Ranked variants of a minibinder against an Actinomycetes flavodoxin domain-containing protein

The target is a flavodoxin domain-containing protein from Actinomycetes, possibly one domain of it.

Target sequence: MNSTIVTTSRSPHGNTRKIADVIATELGAQIHAPGPEAATAVAAADLVGFGSGIYWMNFRRSLREFVASLPAGEGKDAFFFATSGFPQPPVLARYMDGMQQALEAKGFRVVGGFHCRGLDTMGPFGLIGGVNKSSPTASDLESAKAFAQHLAS

Starting binder sequence: MLEVASIREIGDLILVEVRRLRKGEPRPVSKYVIYFVDSLRSAFYFRDRRAAARAIAADRRRRA

Every structure and outcome here reflects how a predictive model sees the interface, and none comes from a laboratory measurement.

Trial 1. With the starting design as the parent, what does the replacement F46I in the binder's fourth strand do? Prediction: The variant ranks worse. An aromatic ring gives way to a smaller branched side chain, but neither design is placed reliably on the target, so contacts cannot explain the drop.

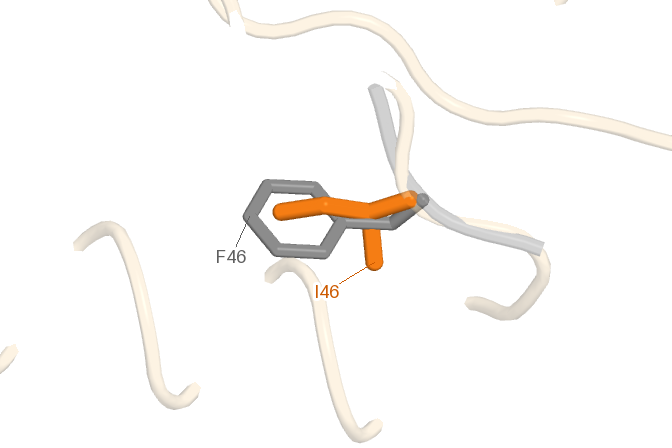
F46I is shown with the old binder laid onto the new pose, old side chain gray and new orange; target residues, blue in close-ups, are too distant to be drawn. Throughout, dashed lines are the polar contacts of just the one model drawn; the text follows the consensus of the predictions, so the two can differ.

Trial 2. How does the binder fare with Y35E in its third strand and S42N in its fourth? Prediction: It underperforms in silico. The pair trades a ring for an acid and enlarges a small polar side chain. The pose remains uncertain, and neither replacement can be blamed alone.

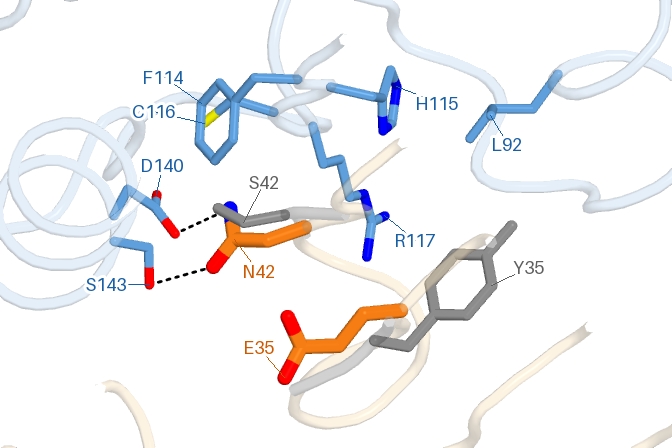
S42N and Y35E are shown among target residues including L92, F114, H115 and D140.

Trial 3. What follows from R41G in a binder loop? Prediction: This replacement is expected to hurt, so the starting design remains the parent. Glycine removes a long, positive side chain and loosens the backbone, though there is no dependable pose to show whether either matters.

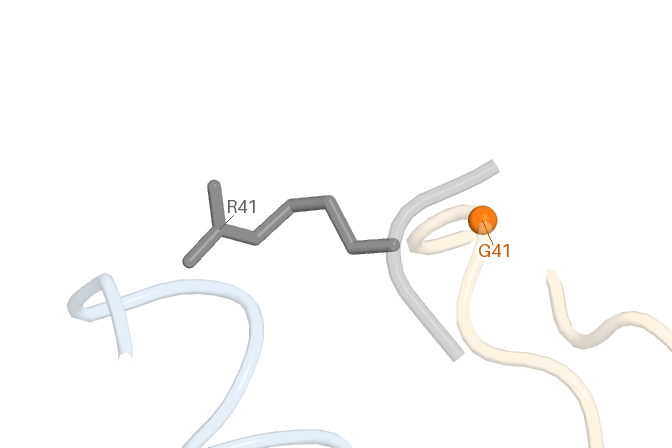
R41G is shown with the old binder laid onto the new pose and no target residue near enough to draw.

Trial 4. What does S39N do in the same loop? Prediction: The variant is a better predicted binder and becomes the parent. The complex now has a credible pose, in which binder N39 rests against target S139 and hydrogen bonds to its backbone, as well as to target D140 and S143. An amide reaches farther than serine's hydroxyl and offers separate donor and acceptor groups, which probably suits this polar stretch of helix.

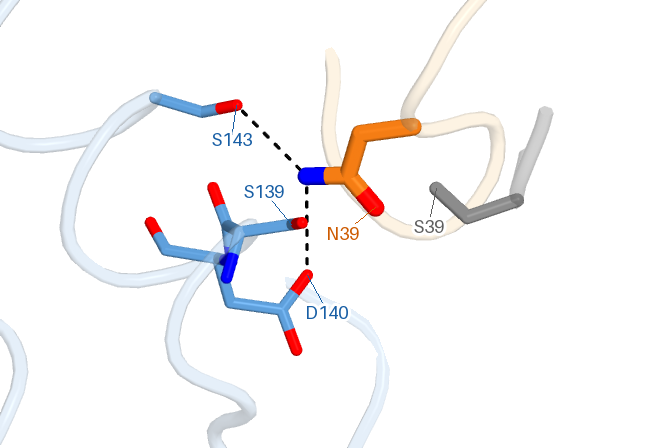
S39N is shown with target S139, D140 and S143.

Trial 5. How do L2T and R20I, in the binder's first and second strands, change the ranking? Prediction: The variant ranks far better, and both replacements carry forward. Binder L2 lies against target P90 and A93, whereas T2 keeps P90 and hydrogen bonds to target R94. Binder R20 has no lasting partner, but I20 sits against target A93 and D97. Binder R22 also gains a salt bridge to target D97 and contact with Q101, while binder K31 trades packing on target A93 and D97 for a hydrogen bond to Q100. A closer fit along this helix is a plausible cause, with the credit belonging to the pair.

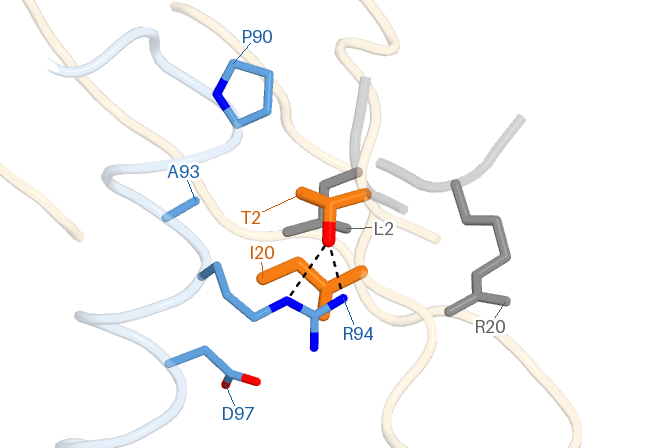
L2T and R20I are shown with target P90, A93, R94 and D97.

Trial 6. What happens when N39D and R41E put two acids in the binder's loop? Prediction: The design is inferior by the score. Binder D39 hydrogen bonds to target S139 but loses the bonds to D140 and S143. Binder E41 gains a salt bridge to target R117 while giving up arginine's bridge to target D140. That target acid now has binder D39 close by, so repulsion and lost bonds may outweigh the new pairing.

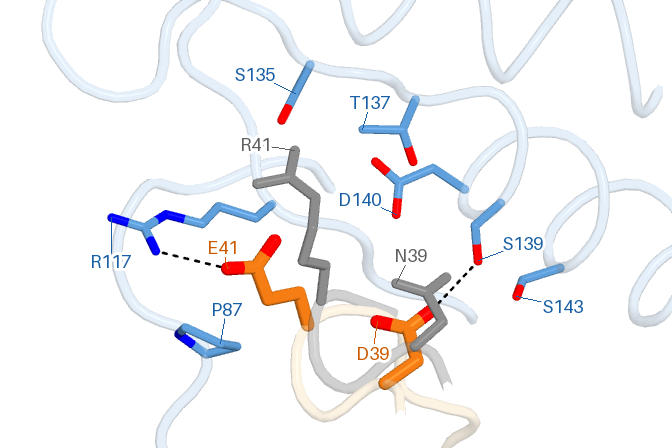
R41E and N39D are shown with target residues including R117, S139, D140 and S143.

Trial 7. Where do the binder loop replacements R22Y and P26R leave the design? Prediction: It is a much poorer predicted binder. Binder Y22 still touches target Q101 but cannot form arginine's salt bridge to D97, and binder K31 and Y45 lose their hydrogen bonds to target Q100. Position 26 has no persistent target contact either way. The lost polar links may be responsible, although removing proline could also unsettle the loop.

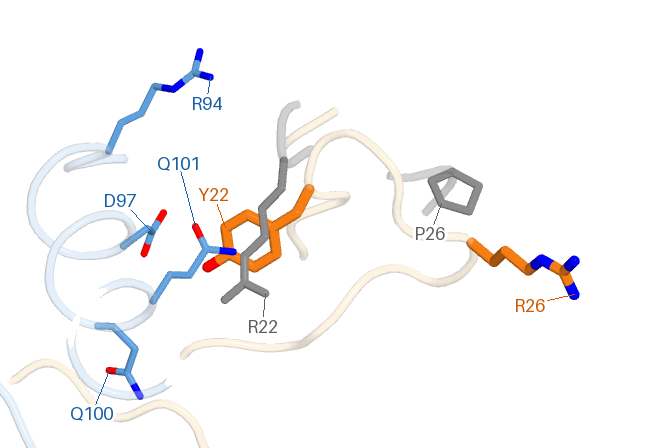
R22Y and P26R are shown with target R94, D97, Q100 and Q101.

Trial 8. What comes of placing valine in the binder's first two strands, with T2V and I20V? Prediction: The pair is expected to hurt. Binder V2 touches target P90 and R94 but lacks the hydroxyl that bonds to R94. Binder V20 meets target A93 and D97 as isoleucine does, with one carbon fewer. Either the missing hydrogen bond or the reduced bulk could account for the decline.

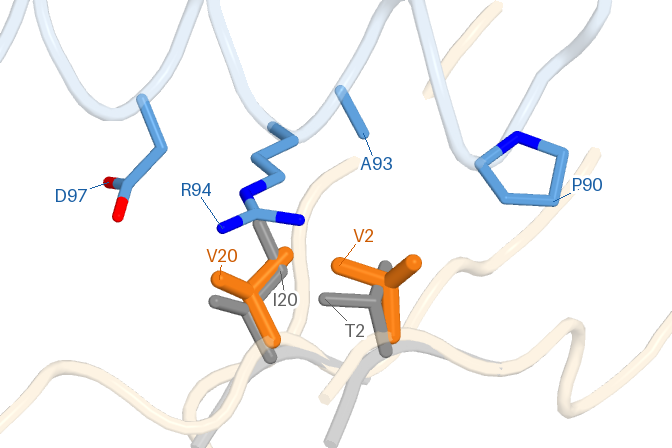
I20V and T2V are shown with target P90, A93, R94 and D97.

Trial 9. How does M1F, at the binder's amino terminus, compare with the parent? Prediction: It ranks far worse. Methionine and phenylalanine both only graze target R94. Elsewhere, binder R47 gains a salt bridge to target E104 and loses contact with Q100 and the backbone of V110. These shifts do not readily explain so large a fall.

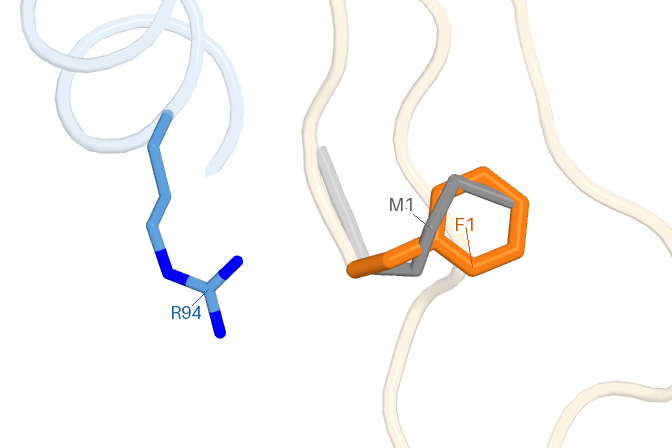
M1F is shown with target R94.

Trial 10. What is the effect of R41Y in the binder's loop together with Y45K in its fourth strand? Prediction: The variant underperforms badly in silico and no longer has a trustworthy pose. In the parent, binder R41 pairs backbone to backbone with target R117, hydrogen bonds to S135 and forms a salt bridge with D140. Binder Y45 nestles against target F80, A93 and M96, bonds to Q100 and pairs with the backbone of G113. Both look like anchors, and a charged lysine is probably ill suited to that largely nonpolar patch, but their effects are not separated here.

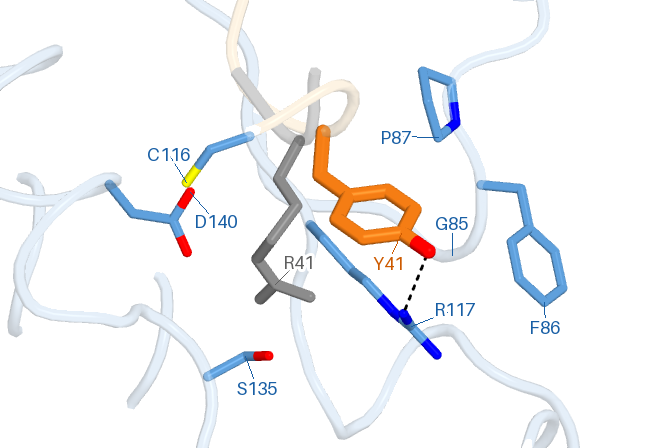
R41Y is shown with target residues including P87, R117, S135 and D140.

Trial 11. What do A55F and A58F do in the binder's helix? Prediction: The design is superior by the score and becomes the parent. Binder F55 keeps alanine's contact with target H150. Binder A58 only brushes that histidine, while F58 lies against both it and target Q149. Binder F36 also gains contact with target S143 and A146, though binder R47 loses its contacts with target Q100 and V110. The two rings probably cover the end of this target helix more fully than methyl groups can.

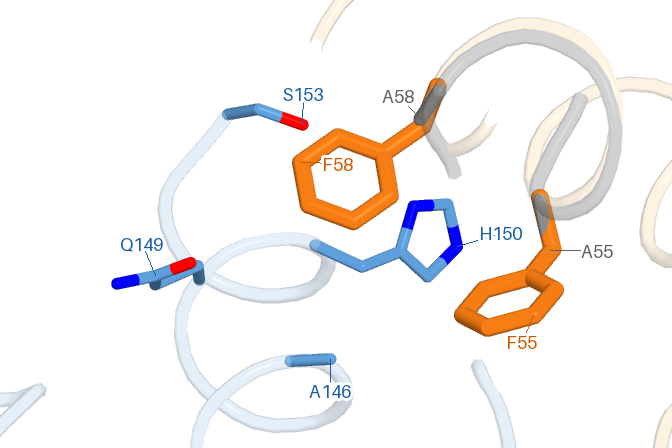
A58F and A55F are shown with target A146, Q149, H150 and S153.

Trial 12. How does the binder respond to N39I in its loop? Prediction: It becomes a poorer predicted binder. Isoleucine still touches target S139 but loses the hydrogen bonds to that residue's backbone and to target D140 and S143. Since the two side chains are similar in size, this single replacement suggests that asparagine's polar groups are what count.

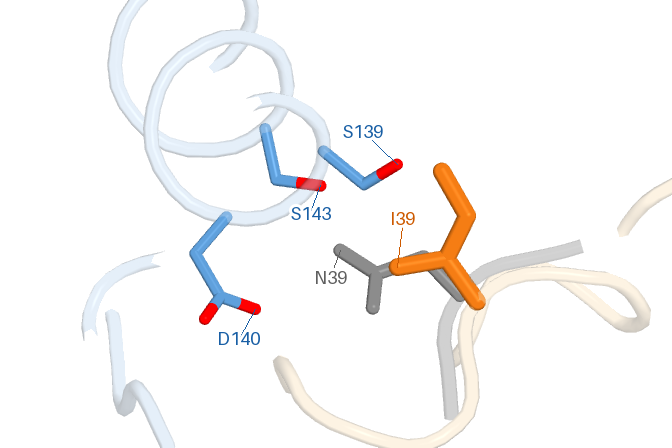
N39I is shown with target S139, D140 and S143.

Trial 13. What results from K31Y in the binder's third strand plus F55L in its helix? Prediction: The variant is far inferior by the score. Binder Y31 lies along target A93, D97 and Q100 and keeps the Q100 hydrogen bond, but lysine's salt bridge to D97 is gone. Binder L55 still meets target H150. Packing also shifts, with binder T2 and V4 leaving target P90 and binder V16 moving there from P89. The lost charge pair and this slippage may contribute, as may the smaller side chain at 55.

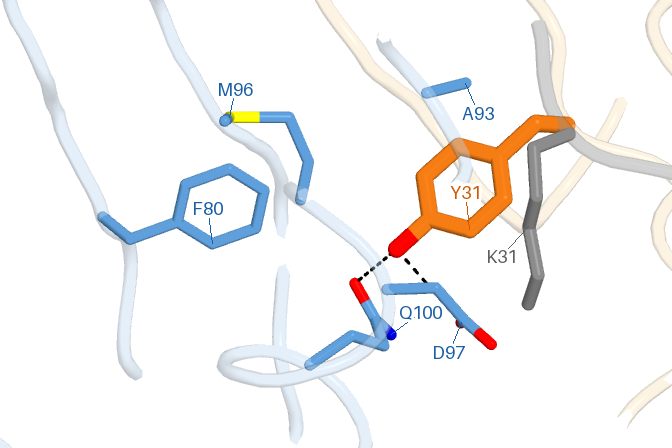
K31Y is shown with target F80, A93, M96, D97 and Q100.

Trial 14. Where does the binder stand with V16L in its second strand and R22Q in the following loop? Prediction: It ranks about level with the parent, which is retained. Binder L16 keeps valine's contact with target P89, although binder V18 loses its own. Binder Q22 still touches target Q101 and exchanges the salt bridge to D97 for a hydrogen bond. A long, neutral donor seems adequate here, unless the two replacements offset each other.

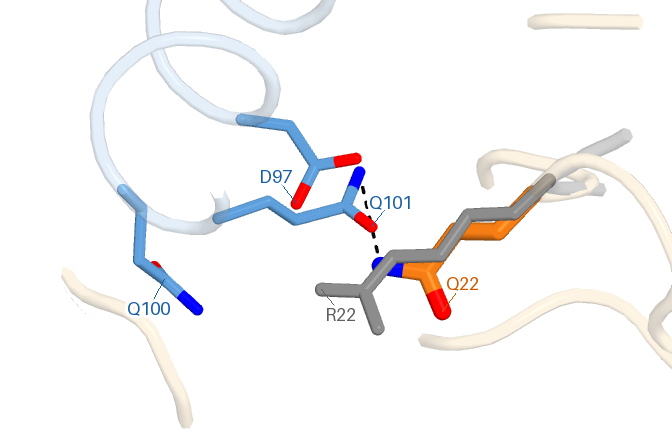
R22Q is shown with target D97, Q100 and Q101.

Trial 15. What does F58P do in the binder's helix? Prediction: This replacement is expected to hurt. Proline gives up the ring's contacts with target Q149 and H150, and binder K31 loses its hydrogen bond to target Q100. The result fits a useful role for binder F58, but proline also lacks a backbone hydrogen bond donor and may distort the helix.

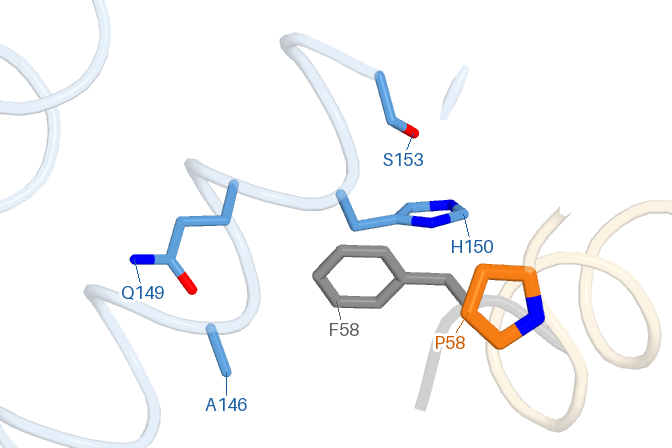
F58P is shown with target A146, Q149, H150 and S153.

Trial 16. How do V33L and F36Y, both in the binder's third strand, fare? Prediction: The score is essentially unchanged, and neither is carried forward. Binder L33 reaches target P89 as well as L92, while binder V16 and Y35 lose touch with that proline. Binder Y36 keeps target S143 but loses A146. Packing appears to be redistributed without a net gain.

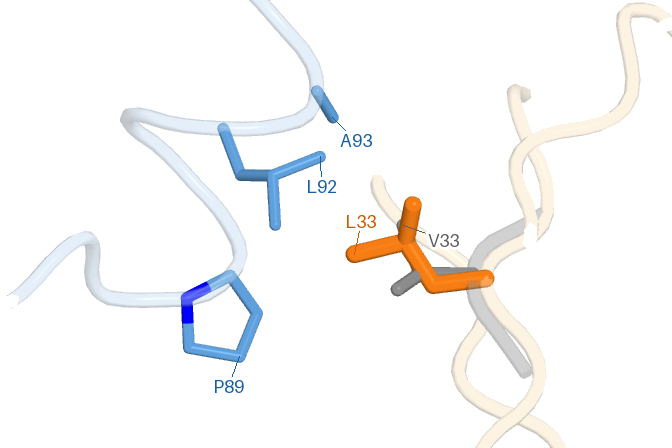
V33L is shown with target P89, L92 and A93.

Trial 17. What follows from M1W at the binder's terminus and R41K in its loop? Prediction: The design ranks far worse. Binder W1, like methionine, scarcely reaches target R94. Binder K41 keeps the positive charge and the backbone pairing with target R117, yet loses the additional bond to that backbone and the links to target S135, T137 and D140. Arginine's branched tip may supply what charge alone cannot. However, an aromatic residue at position 1 is very costly by itself in trial 9, so lysine may not be the main cause.

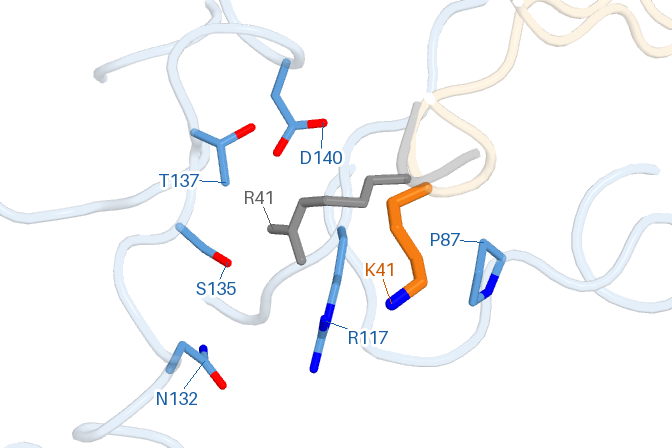
R41K is shown with target residues including R117, S135, T137 and D140.

Trial 18. What happens with R22N in a binder loop and F58H in its helix? Prediction: The variant underperforms in silico by a wide margin. The shorter binder N22 hydrogen bonds to target R94 instead of engaging D97 and Q101. Binder H58 retains target Q149 and H150 and adds a bond to the latter's backbone. Meanwhile, binder T2 and V4 come away from target P90, and binder V16 from target P89. Lost reach at 22 and looser proline packing are plausible causes, though neither replacement is tested alone.

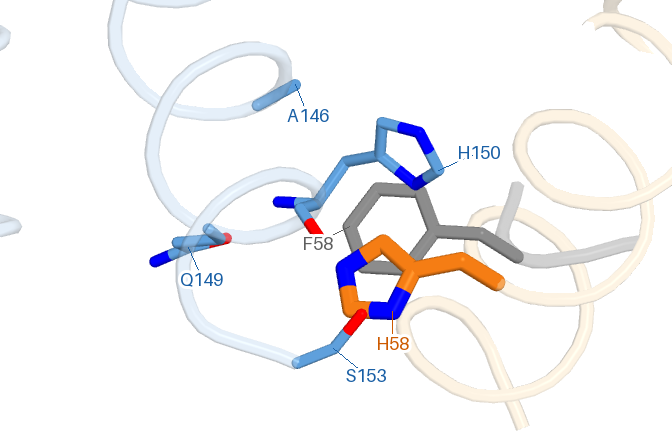
F58H is shown with target A146, Q149, H150 and S153.

The best design overall is the variant from trial 11, which carries L2T, R20I, S39N, A55F and A58F. It ranks far better than the start and has a confidently predicted interface.

Final binder sequence: MTEVASIREIGDLILVEVRILRKGEPRPVSKYVIYFVDNLRSAFYFRDRRAAARFIAFDRRRRA

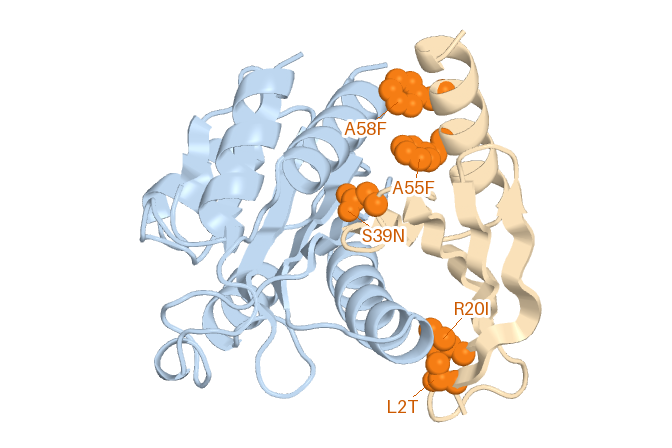
The whole final complex is shown with the target pale blue, the binder pale orange and side chains that differ from the start as orange spheres.

The predictions favor a binder that extends the target's sheet, with backbone bonds from binder R41, A43 and Y45 to target R117, H115 and G113. Along this edge they favor tyrosine at 45 against target F80 and M96, and arginine at 41 reaching target S135 and D140, while binder F44 and F46 supply aromatic packing. Asparagine is preferred at binder position 39, where it bonds to target S139, D140 and S143.

Along the target helix bearing R94 and D97, the favored binder has threonine at 2, isoleucine at 20, lysine at 31 and a long hydrogen bond donor at 22, either arginine or perhaps glutamine. Binder V4, V16, V18, V33 and Y35 cover target P89, P90 and L92, with leucine apparently tolerated at 16 and 33. Phenylalanines at binder positions 55 and 58 are favored together over target H150.

The predictions disfavor phenylalanine at binder position 1, isoleucine at 39 or 46, glycine at 41 and proline at 58. With less certainty, because the evidence comes from paired replacements, they also disfavor acids in the loop facing target D140, lysine at binder position 45, and the loss of polar links to target D97.